The target is the CARDB domain-containing protein from a Planctomycetota bacterium.

Target sequence: MYNQAASRQSVTNGTNQFSPAMPMSGANTVRASVTVYNLGGATSLTVTFQSSNDLQNWMSETADTGFVVGTAFTAARTISNAYVRLMYTVVGTGTLVCAADVYSSQQ

The starting binder is a nanobody, numbered here sequentially along its chain: EVQLVESGGGLVQAGGSLRLSCVASGITISGKLLAWYRQPPGNERDWVATIIGGKIYYADSVKGRFTVSRDNAKNTLYLQMNSLEPEDTATYYCWDPPEDIWGQGTLVTVSS

Predicted structure:
Amino acid sequence: MYNQAASRQSVTNGTNQFSPAMPMSGANTVRASVTVYNLGGATSLTVTFQSSNDLQNWMSETADTGFVVGTAFTAARTISNAYVRLMYTVVGTGTLVCAADVYSSQQ
Amino acid sequence: EVQLVESGGGLVQAGGSLRLSCVASGITISGKLLAWYRQPPGNERDWVATIIGGKIYYADSVKGRFTVSRDNAKNTLYLQMNSLEPEDTATYYCWDPPEDIWGQGTLVTVSS
Repeated sequence: MYNQAASRQSVTNGTNQFSPAMPMSGANTVRASVTVYNLGGATSLTVTFQSSNDLQNWMSETADTGFVVGTAFTAARTISNAYVRLMYTVVGTGTLVCAADVYSSQQ
Repeated sequence: EVQLVESGGGLVQAGGSLRLSCVASGITISGKLLAWYRQPPGNERDWVATIIGGKIYYADSVKGRFTVSRDNAKNTLYLQMNSLEPEDTATYYCWDPPEDIWGQGTLVTVSS
């Protein structure tokens, strides 16, 4: 299953940005493709899957770091909760612009 | 509840050293994304360093002088600051991005 988490997301250092929540719908595995269009002075982008059963309390998976200009994939993460989202975090200064696409499957 | 508490700030002469501590409660810091920021008087909060897993990133202005470490047993993040300069004068904060929690800050004043 495919979900577009962001098409052109600005992420500023010292803040978090989040994708909309996406239902797992019986899937148990997620991976994202992450595209950084520009780093805007940042060192890199870090992307973290978060999961929840109530859309209020979120637990974080191991973060994937080191995204620079271009497209790359996160590691696959096993999710047992009903919903997922991405958290975007700048490493460094400035504001970067990115996109992300989430792929879910049952393993 | 998650809390971060910074300590170790104070007045120091240029060329001196300080070690700041950030004690976490309500979370385990092992392997987690954490950052140090600082806010000079009258200015915006500036990025200092980020640690995630075994990787540590530093702002160019502090590289070679500051070192981040963590003590998982004490649930504490450290910032060792060496060769301090007056420009390092700021309130220093630790940040937990996943929980979106900031500490209250600890003031470092570097006199010439």

Every structure and every outcome below is computed; nothing here has been measured at the bench, so each effect is a model's prediction.

### Trial 1: Pro97→Phe

Pro97 sits in CDR3 of the binder. In the starting design, which is the first incumbent, its backbone hydrogen-bonds to the target's Asn16 and its compact ring rests against the target's Thr89. The substitution puts a large, flat aromatic side chain in its place.

The modelled interface deteriorates sharply, and the incumbent stays. The prediction no longer settles on a trustworthy placement of the binder, so no new contacts can be read for Phe97. A likely reason is size: phenylalanine is much bulkier than proline, and this spot close to Asn16 and Thr89 may not have room for it.

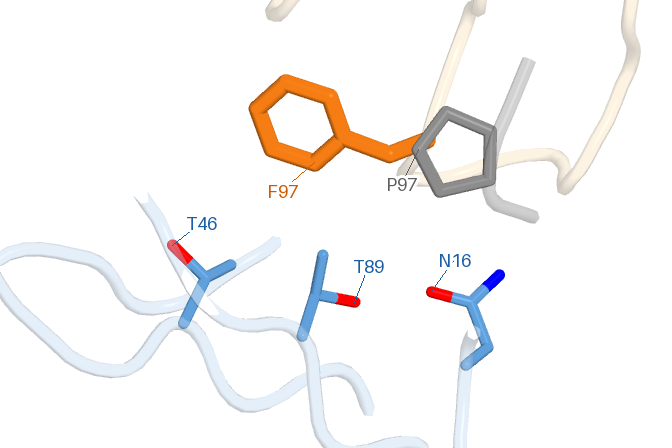
Close-up of Pro97→Phe, with the old side chain in gray, the new one in orange and the target's Asn16, Thr46 and Thr89 in blue. In every panel, a dashed line is a polar contact in that particular model; the text counts only contacts that most of the models share.

### Trial 2: Ile52→Val

Ile52 belongs to CDR2. Its branched, greasy side chain touches the target's Ala63 and Thr65. Valine keeps the branching and the nonpolar character but is one carbon shorter.

The modelled interface improves, and Val52 is carried forward in the new incumbent. The shorter side chain still rests on Thr65 but gives up Ala63. A lost contact does not explain a gain. Perhaps the slightly smaller residue simply fits more comfortably here, but that is only an inference.

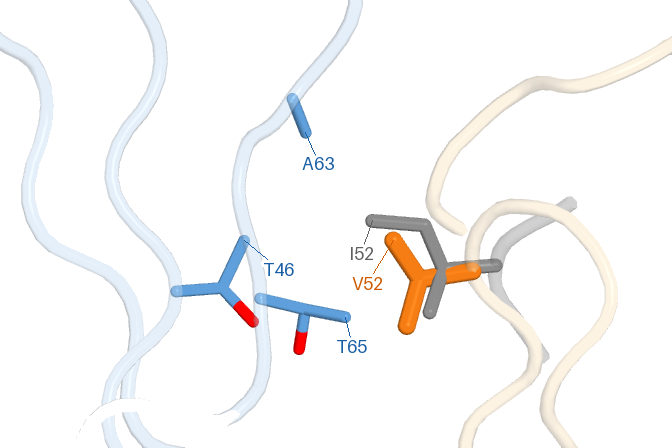
Close-up of Ile52→Val beside the target's Thr46, Ala63 and Thr65.

### Trial 3: Thr50→Lys with Tyr57→Gln

Both residues are in CDR2, and both lean on the target's Val91; Tyr57 also reaches Thr43. One substitution swaps a small polar side chain for a long, positively charged one. The other swaps an aromatic ring for a flexible amide.

The modelled interface deteriorates sharply, and both substitutions are dropped. With no dependable pose, neither Lys50 nor Gln57 can be assigned contacts. A charged lysine is a poor match for nonpolar Val91, which may be part of the trouble, but the two changes arrive together and this trial cannot divide the blame.

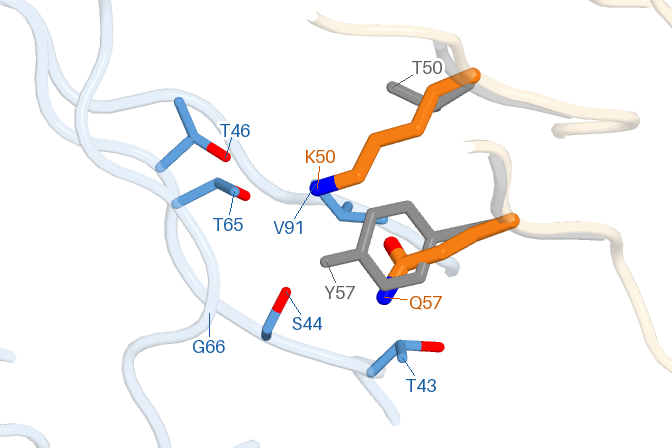
Close-up of Tyr57→Gln and Thr50→Lys, laid onto the earlier design's pose, with the target's Thr43, Ser44, Thr46, Thr65, Gly66 and Val91.

### Trial 4: Thr50→Ile

Here Thr50 changes alone. In the incumbent it still touches the target's Val91. Isoleucine carries no charge, and on paper a greasy side chain might seem a natural partner for valine.

The modelled interface again deteriorates sharply, and Thr50 stays. The placement becomes unreliable, so what Ile50 would touch is unknown. Since isoleucine and lysine are both larger than threonine, limited space at position 50 is a reasonable inference, though the contacts cannot confirm it.

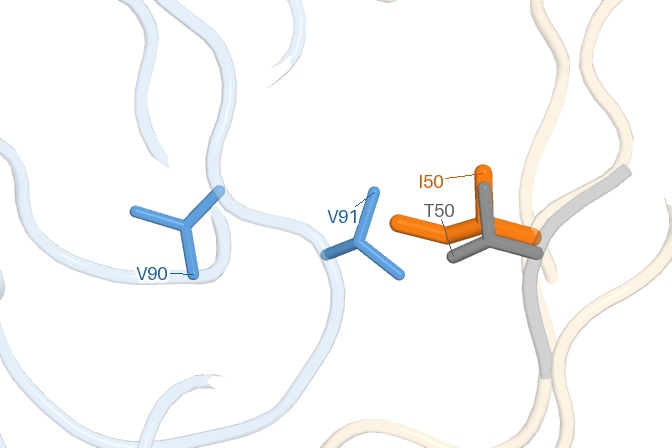
Close-up of Thr50→Ile beside the target's Val90 and Val91.

### Trial 5: Gly31→Asn with Leu33→Phe

Both positions are in CDR1. Gly31 has no lasting contact with the target, while Leu33 rests on the target's Thr89. The substitutions add a polar amide at 31 and replace a greasy chain with an aromatic ring at 33.

The modelled interface improves, and both Asn31 and Phe33 join the incumbent. Phe33 keeps Thr89 and adds Thr46, whereas Asn31 makes no steady contact at this stage. The wider reach of the aromatic ring is a plausible source of the gain, but the pair was not separated, so Asn31 may contribute too.

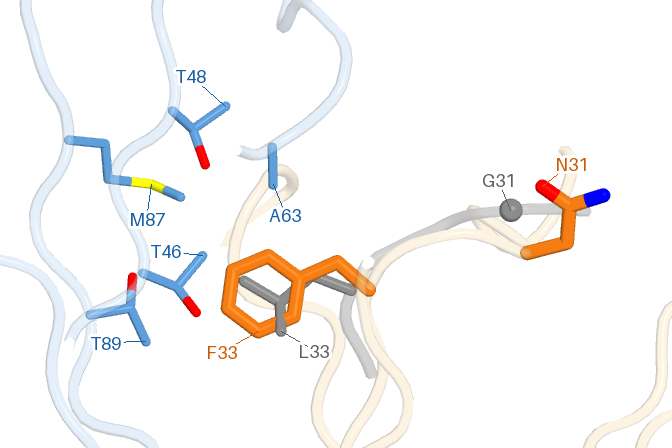
Close-up of Leu33→Phe and Gly31→Asn, with the target's Thr46, Thr48, Ala63, Met87 and Thr89.

### Trial 6: Pro97→Ala with Pro98→Asp

Two neighbouring CDR3 prolines change at once. Pro97 has the backbone hydrogen bond to the target's Asn16 and the packing on Thr89 described earlier; Pro98 rests on the target's Met87. The new residues are a very small side chain at 97 and an acidic one at 98.

The modelled interface improves, and Ala97 and Asp98 are carried forward. Ala97 keeps the backbone hydrogen bond but loses Thr89. Asp98 stays against Met87 and gains a hydrogen bond to the target's Ser60. Elsewhere, Phe33 now also touches Val90 and Val91, Asp100 meets Asn16, and Trp95 lets go of Thr89. An acidic side chain pairs well with a serine hydroxyl, which may help explain the result, though the two substitutions cannot be credited separately.

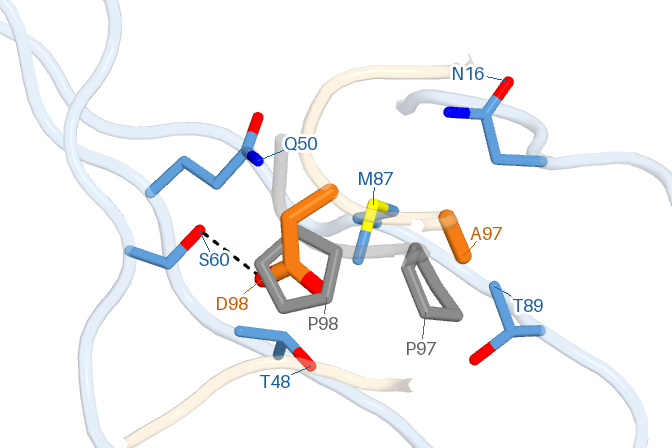
Close-up of Pro98→Asp and Pro97→Ala, with the target's Asn16, Thr48, Gln50, Ser60, Met87 and Thr89.

### Trial 7: Thr28→Ser with Ile56→Thr

Thr28 in CDR1 and Ile56 in CDR2 both lie away from any steady target contact. Serine is threonine without its methyl group; threonine at 56 replaces a greasy side chain with a more polar one.

The modelled interface is essentially unchanged, and the incumbent keeps Thr28 and Ile56. Ser28 and Thr56 make no steady contacts either. That fits a simple inference: small changes at positions that do not touch the target have little to alter.

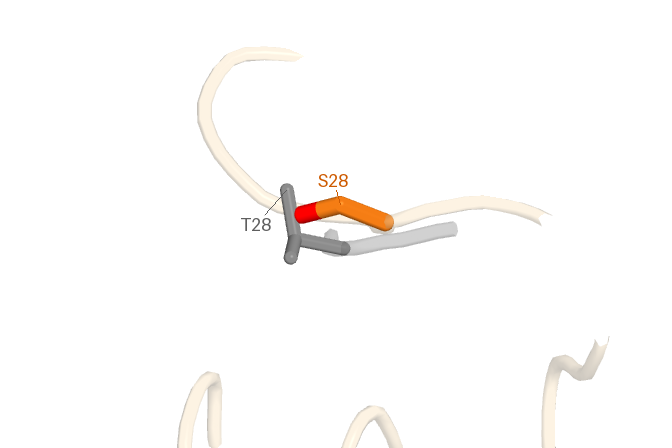
Close-up of Thr28→Ser, where no target residue is close enough to be drawn.

### Trial 8: Tyr57→Trp with Trp95→Asn

In the incumbent, CDR2's Tyr57 rests on the target's Val91, and CDR3's Trp95 covers the target's Gly14 and Thr15. One substitution enlarges an aromatic side chain; the other replaces a large aromatic with a small polar amide.

The modelled interface deteriorates sharply, and neither substitution is kept. No reliable pose remains from which to read contacts for Trp57 or Asn95. Asparagine cannot cover the surface that tryptophan does, so losing that bulk is a likely contributor, but the enlarged residue at 57 could matter as well.

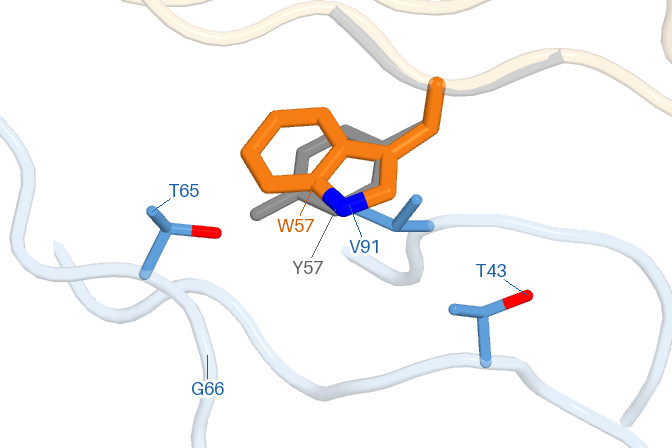
Close-up of Tyr57→Trp, laid onto the earlier design's pose, with the target's Thr43, Thr65, Gly66 and Val91.

### Trial 9: Phe33→Thr with Tyr57→Thr

Phe33 now spans the target's Thr46, Thr89, Val90 and Val91, while Tyr57 rests on Val91. Both aromatic rings are exchanged for small, polar threonines.

The modelled interface deteriorates, though less severely than in the previous trial, and the incumbent stands. Thr33 only grazes Thr46, Thr48, Ala63 and Thr89. Thr57 still meets Val91. Trp47 gains Thr93 and Trp95 gains Thr89, while Asp100 loses Asn16. The clearest loss is at position 33, where a small side chain cannot fill the space of a phenyl ring; that probably weighs on the result, although both positions changed.

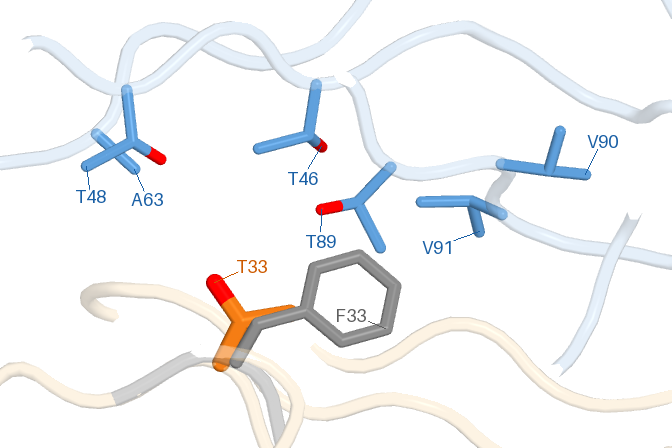
Close-up of Phe33→Thr, with the target's Thr46, Thr48, Ala63, Thr89, Val90 and Val91.

### Trial 10: Phe33→His with Val52→Ser

Phe33 keeps its broad contact with Thr46, Thr89, Val90 and Val91, and Val52 rests on the target's Thr65. Histidine retains a ring but makes it polar; serine is smaller and more polar than valine.

The modelled interface deteriorates, and both substitutions are set aside. His33 forms a hydrogen bond to Thr89 and packs there, but its contacts with Thr46 and the two valines are gone. Ser52 makes only slight contact with Thr46, Ala63 and Thr65, while Tyr57 picks up Thr65. The new hydrogen bond apparently does not repay the lost nonpolar contact, an inference that applies to the pair rather than to either change alone.

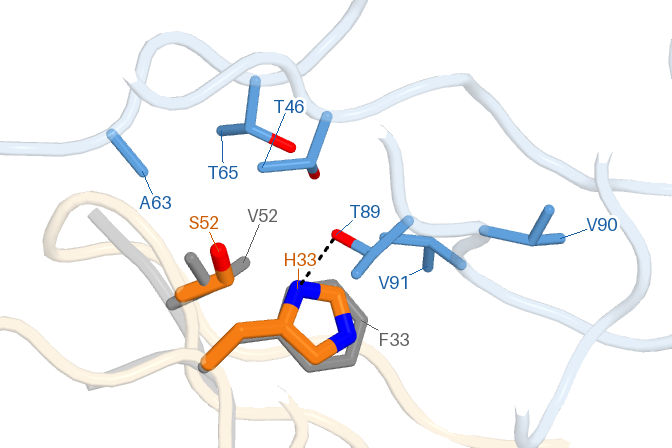
Close-up of Phe33→His and Val52→Ser, with the target's Thr46, Ala63, Thr65, Thr89, Val90 and Val91.

### Trial 11: Trp95→Lys

Trp95, in CDR3, rests on the target's Gly14 and Thr15. This time it changes alone, to a long, flexible and positively charged side chain.

The modelled interface deteriorates sharply, and Trp95 stays. The binder's placement is no longer dependable, so Lys95 has no contacts to report. The probable reason is the loss of a broad aromatic surface, which lysine's slender chain cannot replace.

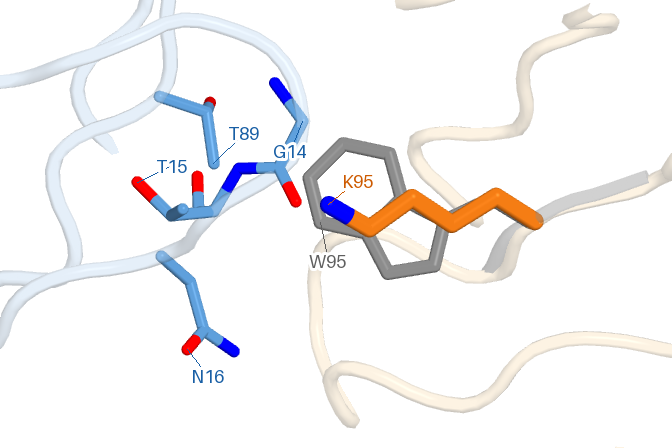
Close-up of Trp95→Lys, laid onto the earlier design's pose, with the target's Gly14, Thr15, Asn16 and Thr89.

### Trial 12: Lys32→His with Ile56→Thr

Lys32 in CDR1 and Ile56 in CDR2 have no steady contact with the target. Histidine is shorter than lysine and less strongly basic; threonine at 56 is the same substitution seen in trial 7.

The modelled interface improves, and His32 and Thr56 enter the incumbent. Neither new residue gains a steady contact, so the contacts do not explain the improvement. Ile56→Thr made no clear difference alongside Thr28→Ser, which hints that His32 matters more here, but this trial does not isolate it.

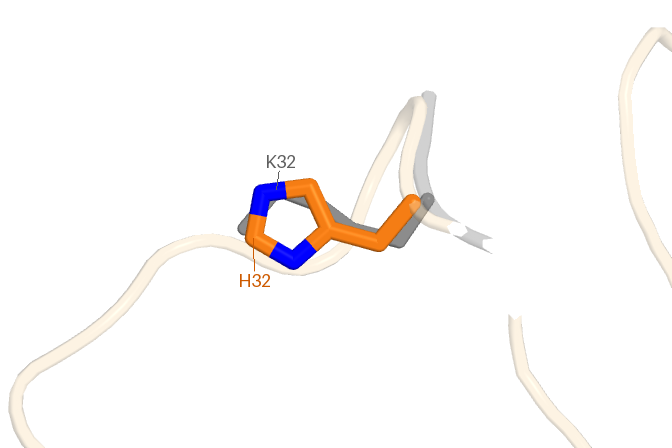
Close-up of Lys32→His, where no target residue is close enough to be drawn.

### Trial 13: Asp100→His

Asp100, in CDR3, rests against the target's Asn16. The substitution replaces a compact acidic side chain with a larger ring that lacks the negative charge.

The modelled interface deteriorates sharply, and Asp100 stays. No trustworthy pose is left to show where His100 would go. Losing the acid, adding bulk, or both could be responsible; this single substitution cannot tell them apart.

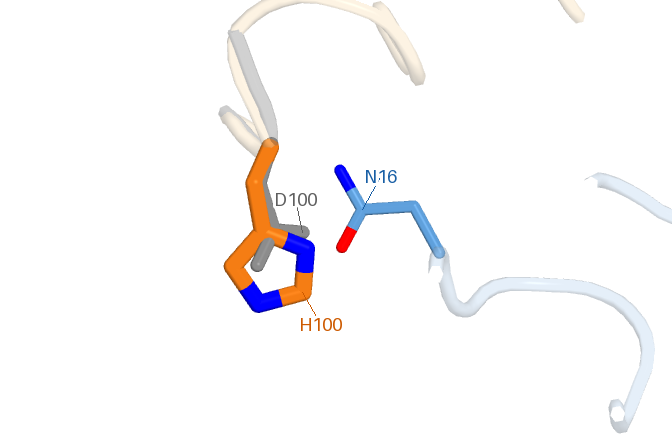
Close-up of Asp100→His, laid onto the earlier design's pose, with the target's Asn16.

### Trial 14: Phe33→Thr with Val52→His

Phe33 still spans Thr46, Thr89, Val90 and Val91, and Val52 sits on Thr65. Position 33 again receives a small polar residue, while position 52 receives a larger, polar ring.

The modelled interface deteriorates sharply, and the incumbent is unchanged. Thr33 merely skims Thr46, Ala63 and Thr89. His52, by contrast, hydrogen-bonds to Thr46 and packs on both Thr46 and Thr65; Thr50 also meets Val91, and Trp95 meets Thr89. The shrunken contact at 33 is a likely cost, but the contacts as a whole do not explain so large a drop.

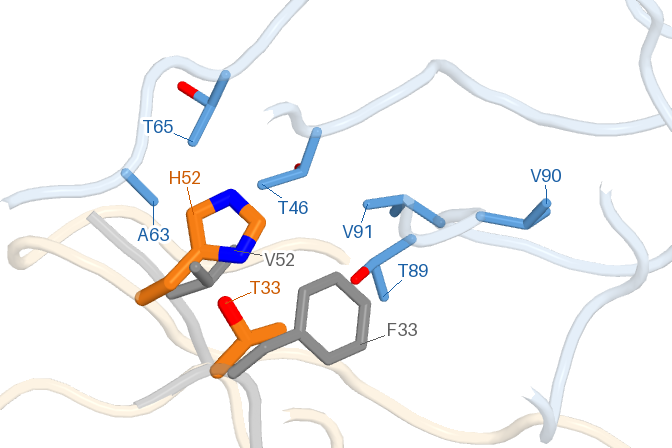
Close-up of Phe33→Thr and Val52→His, with the target's Thr46, Ala63, Thr65, Thr89, Val90 and Val91.

### Trial 15: Phe33→Met with Tyr57→Asn

The same Phe33 contacts are at stake, along with Tyr57's contact with Val91. Methionine is long, flexible and nonpolar; asparagine is small and polar.

The modelled interface stays about level, so the incumbent keeps Phe33 and Tyr57. Met33 retains Thr46, Thr89 and Val91 but not Val90. Asn57 still touches Val91, now joined by Thr50, while Tyr37 loses its packing on Gly14. Methionine's nonpolar bulk probably stands in for much of what the phenyl ring does.

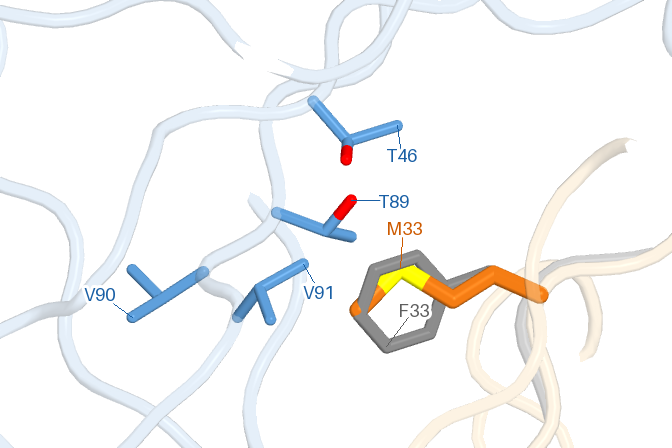
Close-up of Phe33→Met, with the target's Thr46, Thr89, Val90 and Val91.

### Trial 16: Trp95→Tyr with Ala97→Trp

Trp95 covers Gly14 and Thr15, and Ala97 keeps its backbone hydrogen bond to Asn16. Tyrosine is a smaller aromatic with a hydroxyl; tryptophan at 97 is a very large replacement for alanine.

The modelled interface deteriorates sharply, and both substitutions are dropped. The pose is too uncertain to assign contacts to either new residue. Crowding by Trp97 is a plausible cause, in line with the outcome for Phe97, but the change at 95 prevents a firm verdict.

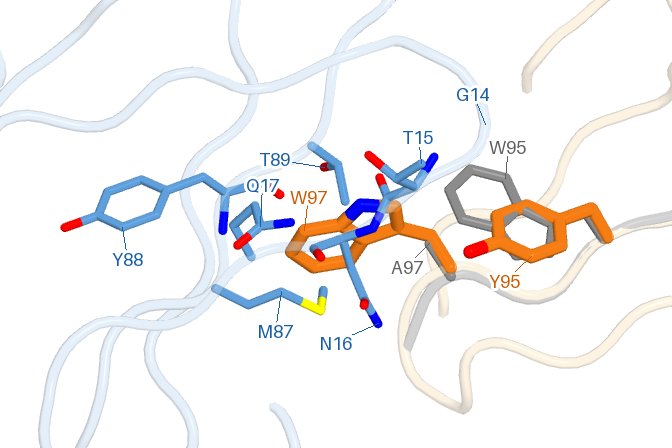
Close-up of Ala97→Trp and Trp95→Tyr, laid onto the earlier design's pose, with the target's Gly14, Thr15, Asn16, Gln17, Met87, Tyr88 and Thr89.

### Trial 17: Thr28→Ser

Thr28 in CDR1, still without a steady target contact, changes alone by losing one methyl group.

The modelled interface shows no meaningful change, and Thr28 stays. Ser28 also remains clear of the target, which probably accounts for the flat result.

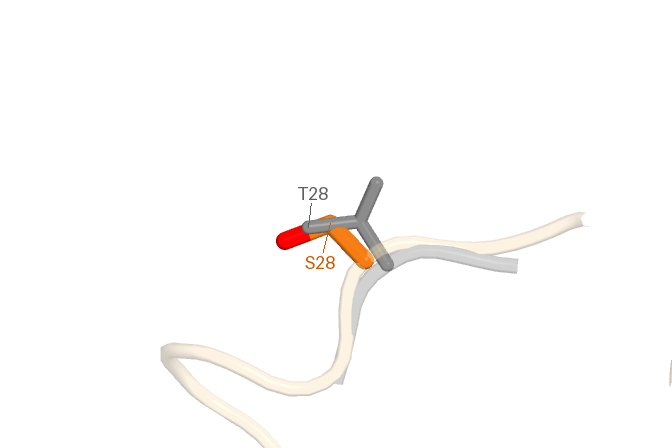
Close-up of Thr28→Ser, where no target residue is close enough to be drawn.

### The final design

The incumbent from trial 12 is the overall best. It combines Gly31→Asn, Lys32→His, Leu33→Phe, Ile52→Val, Ile56→Thr, Pro97→Ala and Pro98→Asp, and is predicted to be far better than the start. In its confident modelled pose, the side chain of Asn31 also hydrogen-bonds to the backbone of the target's Ser60.

Final binder sequence: EVQLVESGGGLVQAGGSLRLSCVASGITISNHFLAWYRQPPGNERDWVATIVGGKTYYADSVKGRFTVSRDNAKNTLYLQMNSLEPEDTATYYCWDADEDIWGQGTLVTVSS

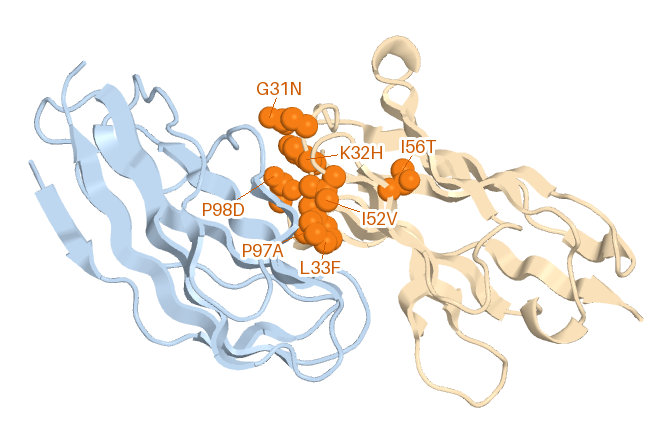
The whole final complex, with the target in pale blue, the binder in pale orange and the side chains that differ from the start as orange spheres.

### What this target wants from a binder

The predictions favor a binder that lays nonpolar and aromatic side chains over the target's threonine- and valine-rich strands, with a few well-placed polar contacts at the loops. At position 33, a large nonpolar residue suits the patch of Thr46, Thr89, Val90 and Val91: phenylalanine does well and methionine roughly matches it, while threonine and histidine appear only in pairs that fare worse. At position 52, valine is favored over isoleucine; serine and histidine also fail there, but always alongside a weakened position 33.

Position 50 favors threonine, since isoleucine alone is harmful and lysine fails in company. Position 57 is less settled: tyrosine is the safe choice, asparagine is tolerated beside Met33, and the other replacements fail only in combinations.

In CDR3, Trp95 should stay over Gly14 and Thr15; lysine alone is enough to spoil the prediction. Position 97 favors a small residue that leaves its backbone bonded to Asn16, and large aromatics are best avoided. Asp98 is a promising partner for Ser60, although its benefit was seen only together with Ala97. Asp100, beside Asn16, should not become histidine. The framework residue Tyr37, which hydrogen-bonds to Asn13 and to the backbone of Gly14, was never varied, so keeping it is prudent rather than proven.

Away from the direct contacts, Thr28→Ser makes little difference, while Lys32→His with Ile56→Thr helps for reasons the contacts do not show. A new hydrogen bond is not a sufficient goal in itself: in the trials where histidine gained one, at 33 or at 52, nonpolar contact at position 33 was lost and the predicted interface suffered.